# Mutating a minibinder against UDP-N-acetylglucosamine kinase

The target is a bacterial UDP-N-acetylglucosamine kinase, and the binder is a 64-residue miniprotein. All structures and binding effects here are predicted by computer, not measured in a laboratory.

Target sequence: MPECYIIAGSNGAGKTTFAREFLPRYAHCINFINPDLIAGGLSPFDPDLALARAGRLVLEEIKARVVRRADFGFETTLSGRTYLRQIRSIRALGYRVHMFYLWIPSPELALERIRDRVESGGHNVPEPDVRRRYGRTLRNLFTVYRSELDSLHFFDNSTTEPRLVFHDDRGNVTILEHLLYDRLLKASGGPP

Starting binder: QRFREFFDEDDPLVREVLRRIDPDNPAAFLLLFIYEFTGGFPDLIRRLLRRGFRFDDDFRFFFR

Predicted starting complex, target first:
């Protein structure tokens, strides 16, 4: 049965380090879609169009891997609901979909890491958007995505090593950090 | 085709796109996927809208 692996979390959450150093405990032989290789052949004279074309090509790469029944993975911020369509389509074609979510404890930490990224040449996101998306992303995970996955492993990545908070294998939930888990559920179902 | 359930309409940028592009048009889905792929950068999406962002038939697999 072909497998799809998703590493999710905000910018600066440690997704690439996690993929290299911690993910092998849970999966092997992961062929990740590399957006830098996709974008590297695009025109440097029109950065906006290059980013748009890179996003389009990620969708094409997912399609190609699914056609040949290859195991694959990708990273996402999970900042909206368009990935839900991809997950449902992939599962309907016989894939199992596994998510590894990297959580950080505050929008202030997200803003600090975004500032460091901007100083290194990355994209800025306005502070009101960061704060709104921080709460929205967590709510989306618990209310939209969790039930659509074959497995979810949720990590507190606030320190140097990721710490597993819970994992959910199609409703078979194992909780390691009960107080944090309860707070996360309450936060995801909080006021609109 | 019905894409609306895949749009986070609590996001003001999403509502802005859907005012300009029919939610059932595959162009709306692709533009909002690009928005999410880039980590949620509204100004990029607004610049693409002003330029008359276009789609082609090669994305039909994703929009059935």
């Amino acid at each position: 049965m072909p497998e799809c692996y998703i590493i999710a979390g905000s910018n600066g959450a440690g997704k690439t380090t996690f993929a290299r150093e911690f993910l092998p405990r849970y999966a092997h032989c992961i062929n990740f879609i590399n957006p830098d290789l996709i974008a590297g052949g695009l025109s440097p004279f029109d950065p906006d169009l290059a980013l748009a074309r890179a996003g389009r090509l990620v969708l094409e790469e997912i399609k190609a891997r699914v056609v040949r029944r290859a195991d694959f993975g990708f990273e996402t911020t999970l900042s909206g609901r368009t990935y839900l369509r991809q997950i449902r389509s992939i599962r309907a074609l016989g894939y199992r979909v596994h998510m590894f979510y990297l959580w950080i404890p505050s929008p202030e930490l997200a803003l600090e890491r975004i500032r460091d990224r901007v100083e290194s040449g990355g994209h800025n996101v306005p502070e009101p958007d960061v704060r709104r998306r921080y709460g929205r992303t967590l709510r989306n995970l618990f209310t939209v995505y969790r039930s659509e996955l074959d497995s979810l492993h949720f990590f507190d990545n606030s320190t140097t090593e990721p710490r597993l908070v819970f994992h959910d294998d199609r409703g078979n939930v194992t909780i390691l950090e009960h107080l944090l888990y309860d707070r996360l559920l309450k936060a995801s179902g909080g006021p609109p | 085709q019905r894409f609306r359930e895949f749009f986070d309409e609590d996001d003001p940028l999403v509502r802005e796109v859907l005012r300009r592009i029919d939610p059932d048009n595959p162009a709306a889905f692709l533009l909002l996927f690009i928005y999410e792929f880039t980590g949620g950068f509204p100004d990029l999406i607004r610049r693409l809208l002003r330029r008359g962002f276009r789609f082609d038939d090669d994305f039909r697999f994703f929009f059935r």

The binder's helix 2 lays F29, F33 and F37 against the target's helices, while its E36 reaches the loop leading into target T82. Helix 3 sits by target D48, and the binder's N-terminal loop pairs acidic side chains with target arginines.

Each candidate is compared with the template, the best design so far. Mutated residues are always the binder's.

## 1. E36D and L44F

E36, in helix 2, hydrogen-bonds to the backbone of target G80, R81 and T82, and to the T82 side chain. L44, in helix 3, rests against target D48 and L51.

This candidate is predicted to bind far less tightly than the template. It has no reliable placement on the target, so contacts cannot show whether the shorter acid or the bulkier ring is responsible.

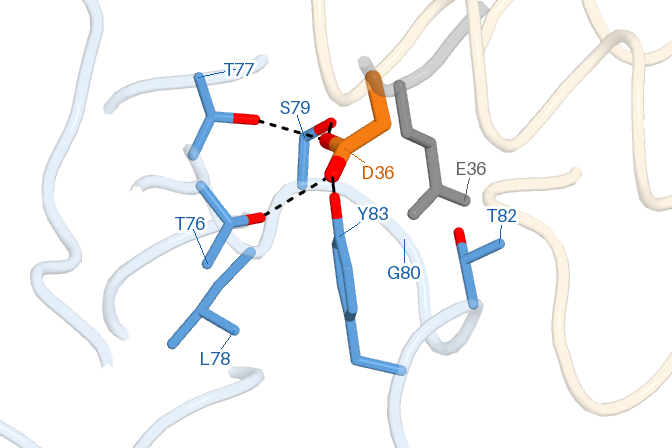
E36D near target G80, T82 and Y83, with the old side chain gray, the new one orange and target residues blue. Each close-up shows one of several predicted models, with close polar atoms joined by dashes; a bond that most other predictions lack is treated as absent in the text.

## 2. F29W and F37W

F29 lies against target T82 and R85. F37 fills a nonpolar patch formed by target P35, A54, G55 and V58.

Predicted binding drops sharply, and the complex becomes uncertain. Tryptophan's double ring may be too large for either site.

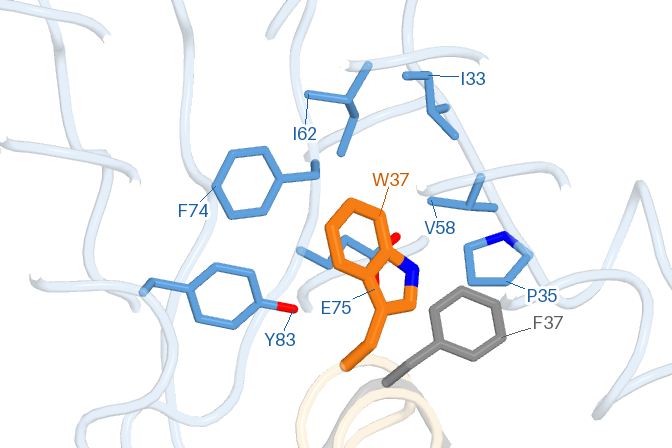
F37W with target P35, V58 and Y83.

## 3. E36I and L44K

These mutations replace the acid bonded to target G80–T82 and the leucine beside target D48 and L51.

Together they severely impair modelled binding, leaving no dependable arrangement. Isoleucine's side chain cannot hydrogen-bond, and lysine brings charge to a partly nonpolar contact; either could be costly.

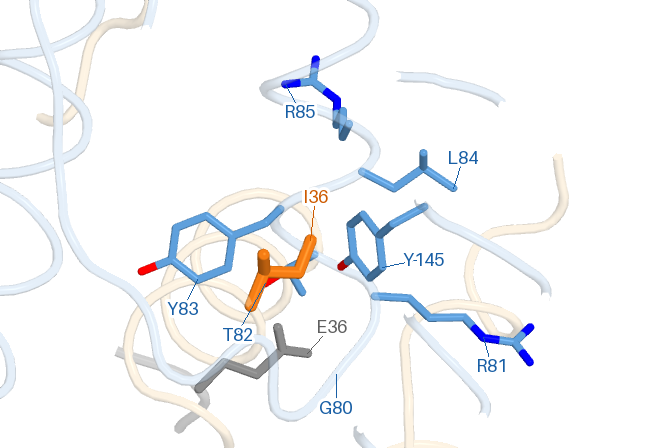
E36I by target G80, R81 and T82, with the variant laid onto the template's pose.

## 4. F37M and R47K

F37 occupies the patch around target V58. R47, in helix 3, leans on target D48 and forms a salt bridge with it.

Predicted binding is preserved, and the template stays. M37 touches the same target residues as phenylalanine, and K47 keeps the salt bridge. A flexible nonpolar chain and another positive charge seem adequate substitutes.

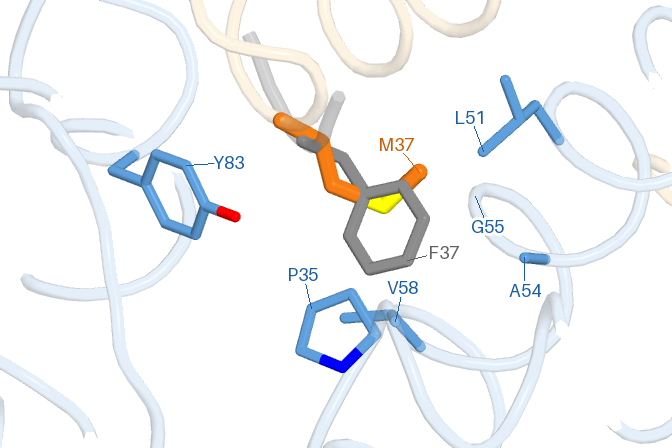
F37M among target P35, A54, G55 and V58.

## 5. F33Q and F37Y

F33 contacts target G55, V58, L59, T82 and Y83, and F37 covers the adjoining patch.

The expected effect is a steep reduction in binding, with no trustworthy structure. Both mutations put polar groups on a largely hydrophobic surface, where they may shed water without gaining partners.

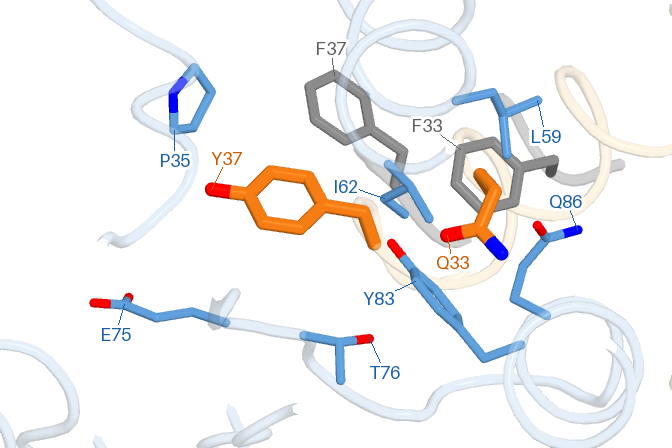
F33Q and F37Y near target P35, L59 and Y83, superimposed on the template's pose.

## 6. L30F and G39D

L30, in helix 2, rests on target R56. G39, in the following loop, only grazes target T77, S79 and R133.

The candidate is predicted to bind less tightly, and its position is unresolved. Both mutations add bulk, and losing glycine may also strain the turn.

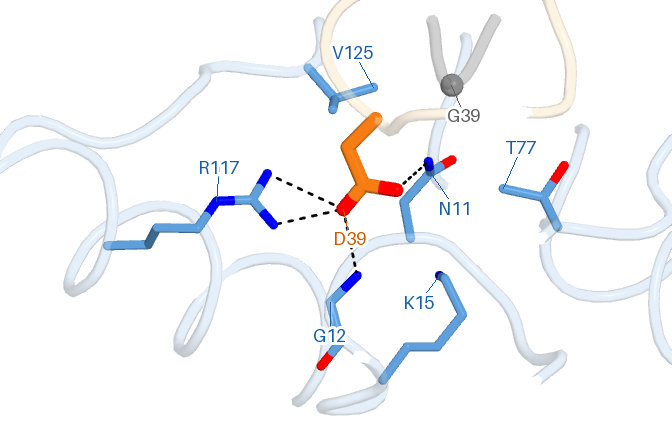
G39D near target N11, K15 and T77.

## 7. F6L and F37M

F6, in the N-terminal loop, lies against target L84 and R85 and shares a backbone hydrogen bond with target T82. F37 sits by target V58.

Computed binding goes down, with no clear docking. Since candidate 4 tolerates F37M, suspicion falls on losing the ring at position 6, though F6L is not tested alone.

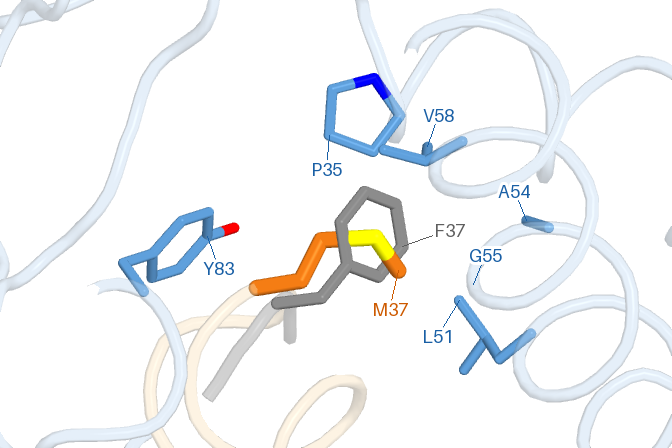
F37M beside target P35, L51 and V58.

## 8. E36D and F59I

E36 hydrogen-bonds along target G80–T82. F59, in helix 4, makes no lasting contact with the target.

The pair improves predicted binding and becomes the template. D36 keeps hydrogen bonds to the backbone and side chain of target T82 and now touches target Y83, while I59 reaches target L49. The added packing may explain the gain, but neither mutation can claim it alone. E36D is evidently acceptable here, which casts suspicion on L44F in candidate 1.

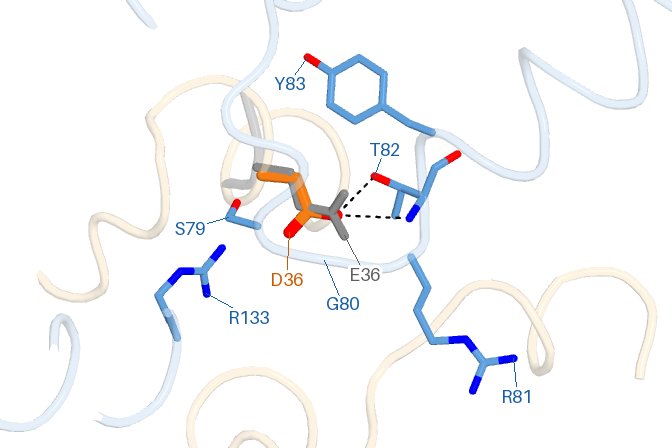
E36D against target G80, T82 and Y83.

## 9. F6L and L30F

F6 contacts target T82, L84 and R85, and L30 contacts target R56.

Modelled binding is heavily impaired, and no convincing complex emerges. Each mutation has appeared in a weaker candidate already, suggesting that position 6 prefers a ring, position 30 prefers leucine, or both.

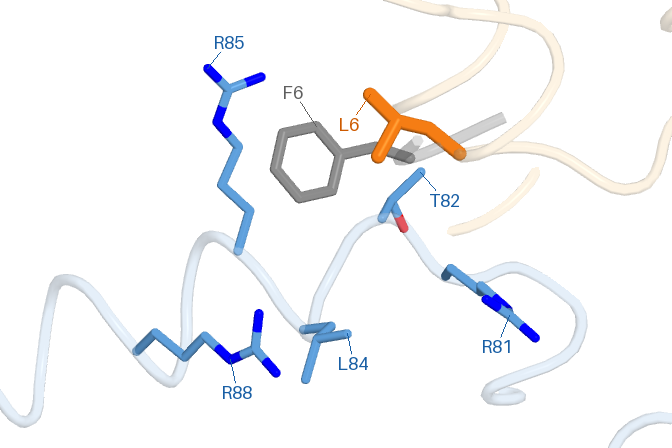
F6L near target T82, L84 and R85.

## 10. F33Y and D36E

F33 lies against target G55, L59, T82 and Y83, and D36 hydrogen-bonds to target T82.

Binding is expected to fall greatly, and the placement is doubtful. Glutamate is compatible with the starting interface, so the likelier problem is a hydroxyl forced into the hydrophobic site at position 33.

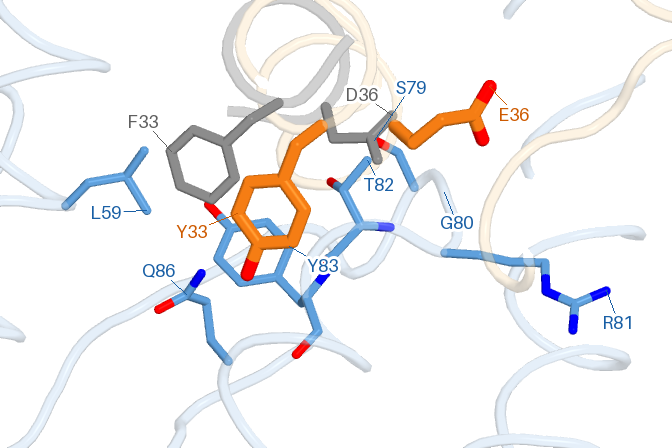
F33Y and D36E near target L59, T82 and Y83, overlaid on the template's pose.

## 11. D11S and F37Y

D11, just before helix 1, forms a salt bridge with target R136. F37 covers target P35, A54, G55 and V58.

This variant is predicted to bind much more weakly, without a settled orientation. Serine gives up the charge pairing, and tyrosine may again bury an unsatisfied hydroxyl.

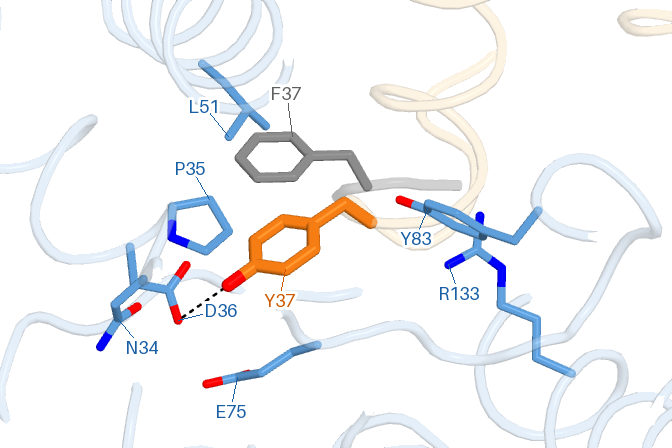
F37Y near target P35, D36 and Y83.

## 12. Y35S and F41L

Y35, in helix 2, only brushes target R132. The loop residue F41 has no consistent target contact in this template.

Predicted binding is far lower, with no credible complex. Such sparse contacts do not explain the loss; the rings might support the binder's own fold.

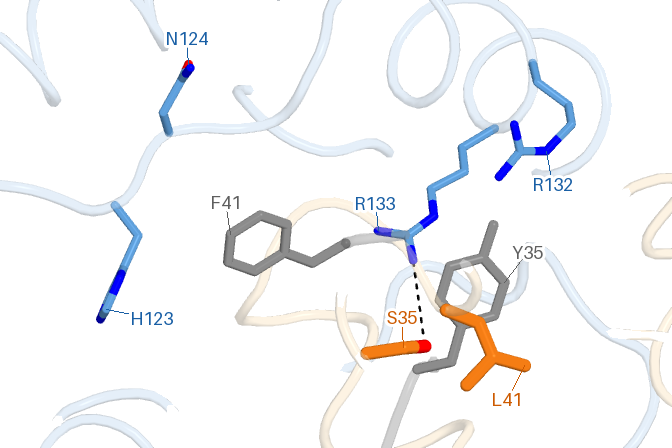
Y35S and F41L near target H123, N124 and R132.

## 13. F3W and L48N

F3, near the N-terminus, leans on target R85. L48, in helix 3, meets target D48 and A52.

These mutations strongly impair computed binding and leave the docking uncertain. Asparagine is polar and a poor helix former, which could loosen helix 3, although the larger tryptophan may also contribute.

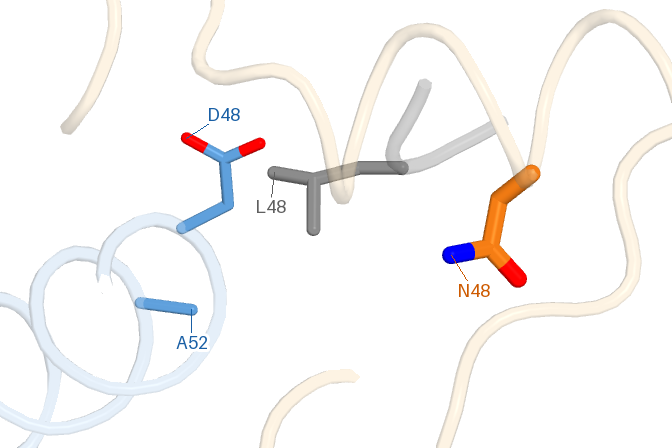
L48N beside target D48 and A52.

## 14. D36A and P42N

D36 hydrogen-bonds to target T82 and touches target G80 and Y83. P42, at the start of helix 3, skims target D129.

Expected binding is badly impaired, and no reliable structure results. Alanine, like isoleucine earlier, cannot make the acid's hydrogen bonds. Losing proline's rigidity may add to the cost.

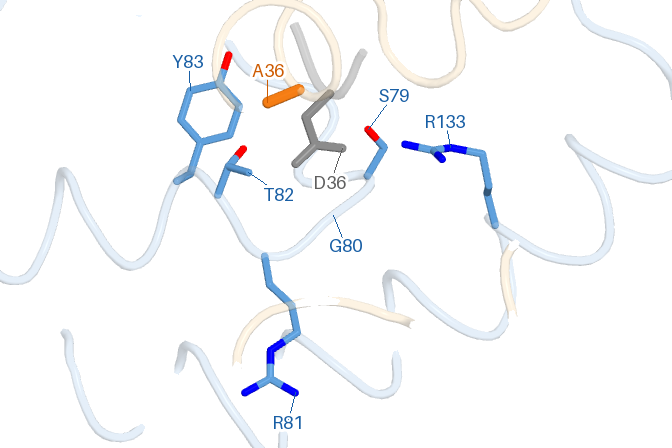
D36A by target G80, T82 and Y83, with the variant placed on the template's pose.

## 15. L44F and R64Q

L44 sits against target D48 and L51, while the terminal R64 has no persistent target contact.

The predicted effect is a large reduction in binding, again with an unresolved complex. L44F is shared with candidate 1, suggesting that a ring fits this site poorly.

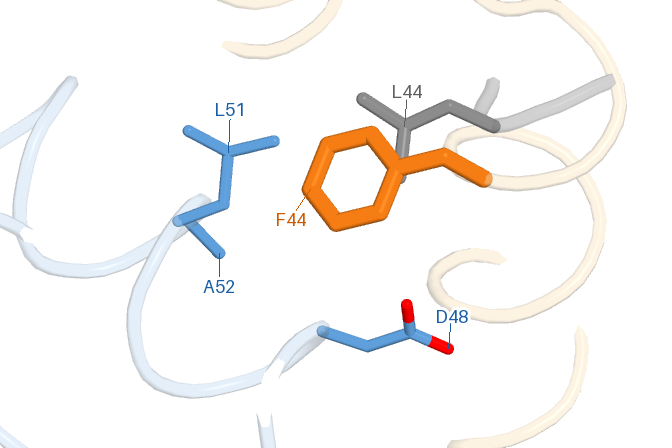
L44F near target D48, L51 and A52.

## 16. P12A and F41H

Neither P12, at the start of helix 1, nor F41 holds a stable target contact in the template.

The candidate is modelled as binding far less tightly, with no clear placement. Contacts offer no explanation, though both candidates that replace F41 fare poorly.

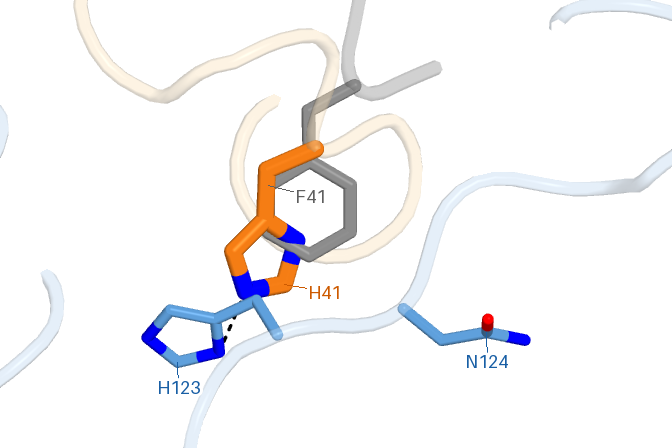
F41H near target H123 and N124.

## 17. F7V and L30S

F7, in the N-terminal loop, lightly touches target R81 and T82. L30 rests on target R56.

Computed binding falls steeply, and the arrangement is uncertain. Both side chains shrink, perhaps leaving gaps at the interface or within the binder.

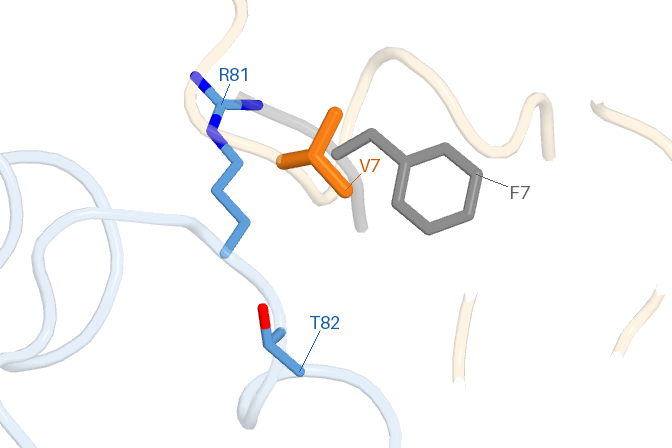
F7V beside target R81 and T82.

## 18. F6Y and F29Y

F6 lies against target L84 and R85, with its backbone bonded to target T82. F29 contacts target T82 and R85.

The pair greatly improves predicted binding and becomes the template. Y6 keeps the old contacts. Y29 keeps its packing and adds hydrogen bonds to target Q86 and the backbone of target T82, while the binder's F7 settles against T82. Unlike positions 33 and 37, position 29 seems to offer a hydroxyl polar partners. That plausibly explains the gain, but Y6 may share the credit.

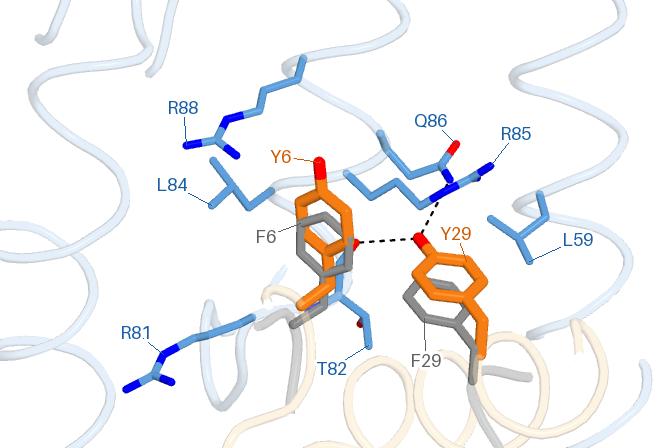
F6Y and F29Y around target T82, R85 and Q86.

## The resulting design

Candidate 18 is the best overall, carrying F6Y, F29Y, E36D and F59I. It is predicted to bind far better than the start, with a confidently modelled interface.

Final binder: QRFREYFDEDDPLVREVLRRIDPDNPAAYLLLFIYDFTGGFPDLIRRLLRRGFRFDDDIRFFFR

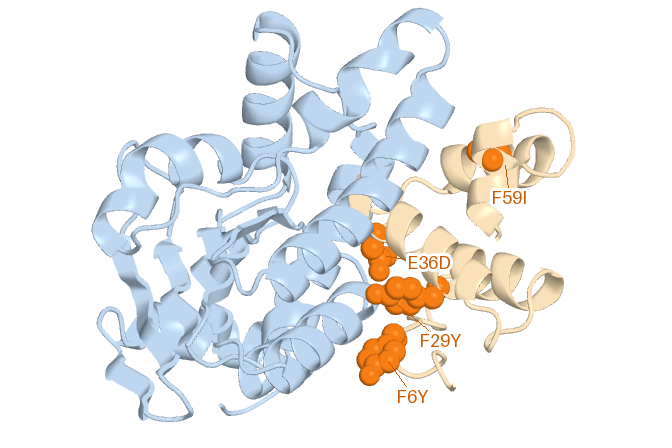
The final complex, with the target pale blue, the binder pale orange and the mutated side chains as orange spheres.

## What this target wants

Since every mutation is tested in a pair, single-position preferences are inferences.

The predictions favor a nonpolar center on helix 2: phenylalanine at 33 against target L59 and Y83, and phenylalanine or methionine at 37 against target P35 and V58. Around target T82, they favor an acid at 36 and tyrosines at 6 and 29, combining hydrogen bonds with ring packing.

Further out, the best design keeps leucines at 30, 44 and 48 and places I59 on target L49. Its charges complement the target's: E5, D8 and D11 face target R88 and R136, while R47 (where lysine also serves) and R51 face target D48 and D46.

The predictions disfavor polar groups at 33 or 37, tryptophan at 29 and 37 together, a nonpolar residue at 36, leucine at 6 and phenylalanine at 30 or 44. They also advise caution with lightly contacting residues such as Y35 and F41, which may matter more than their contacts suggest.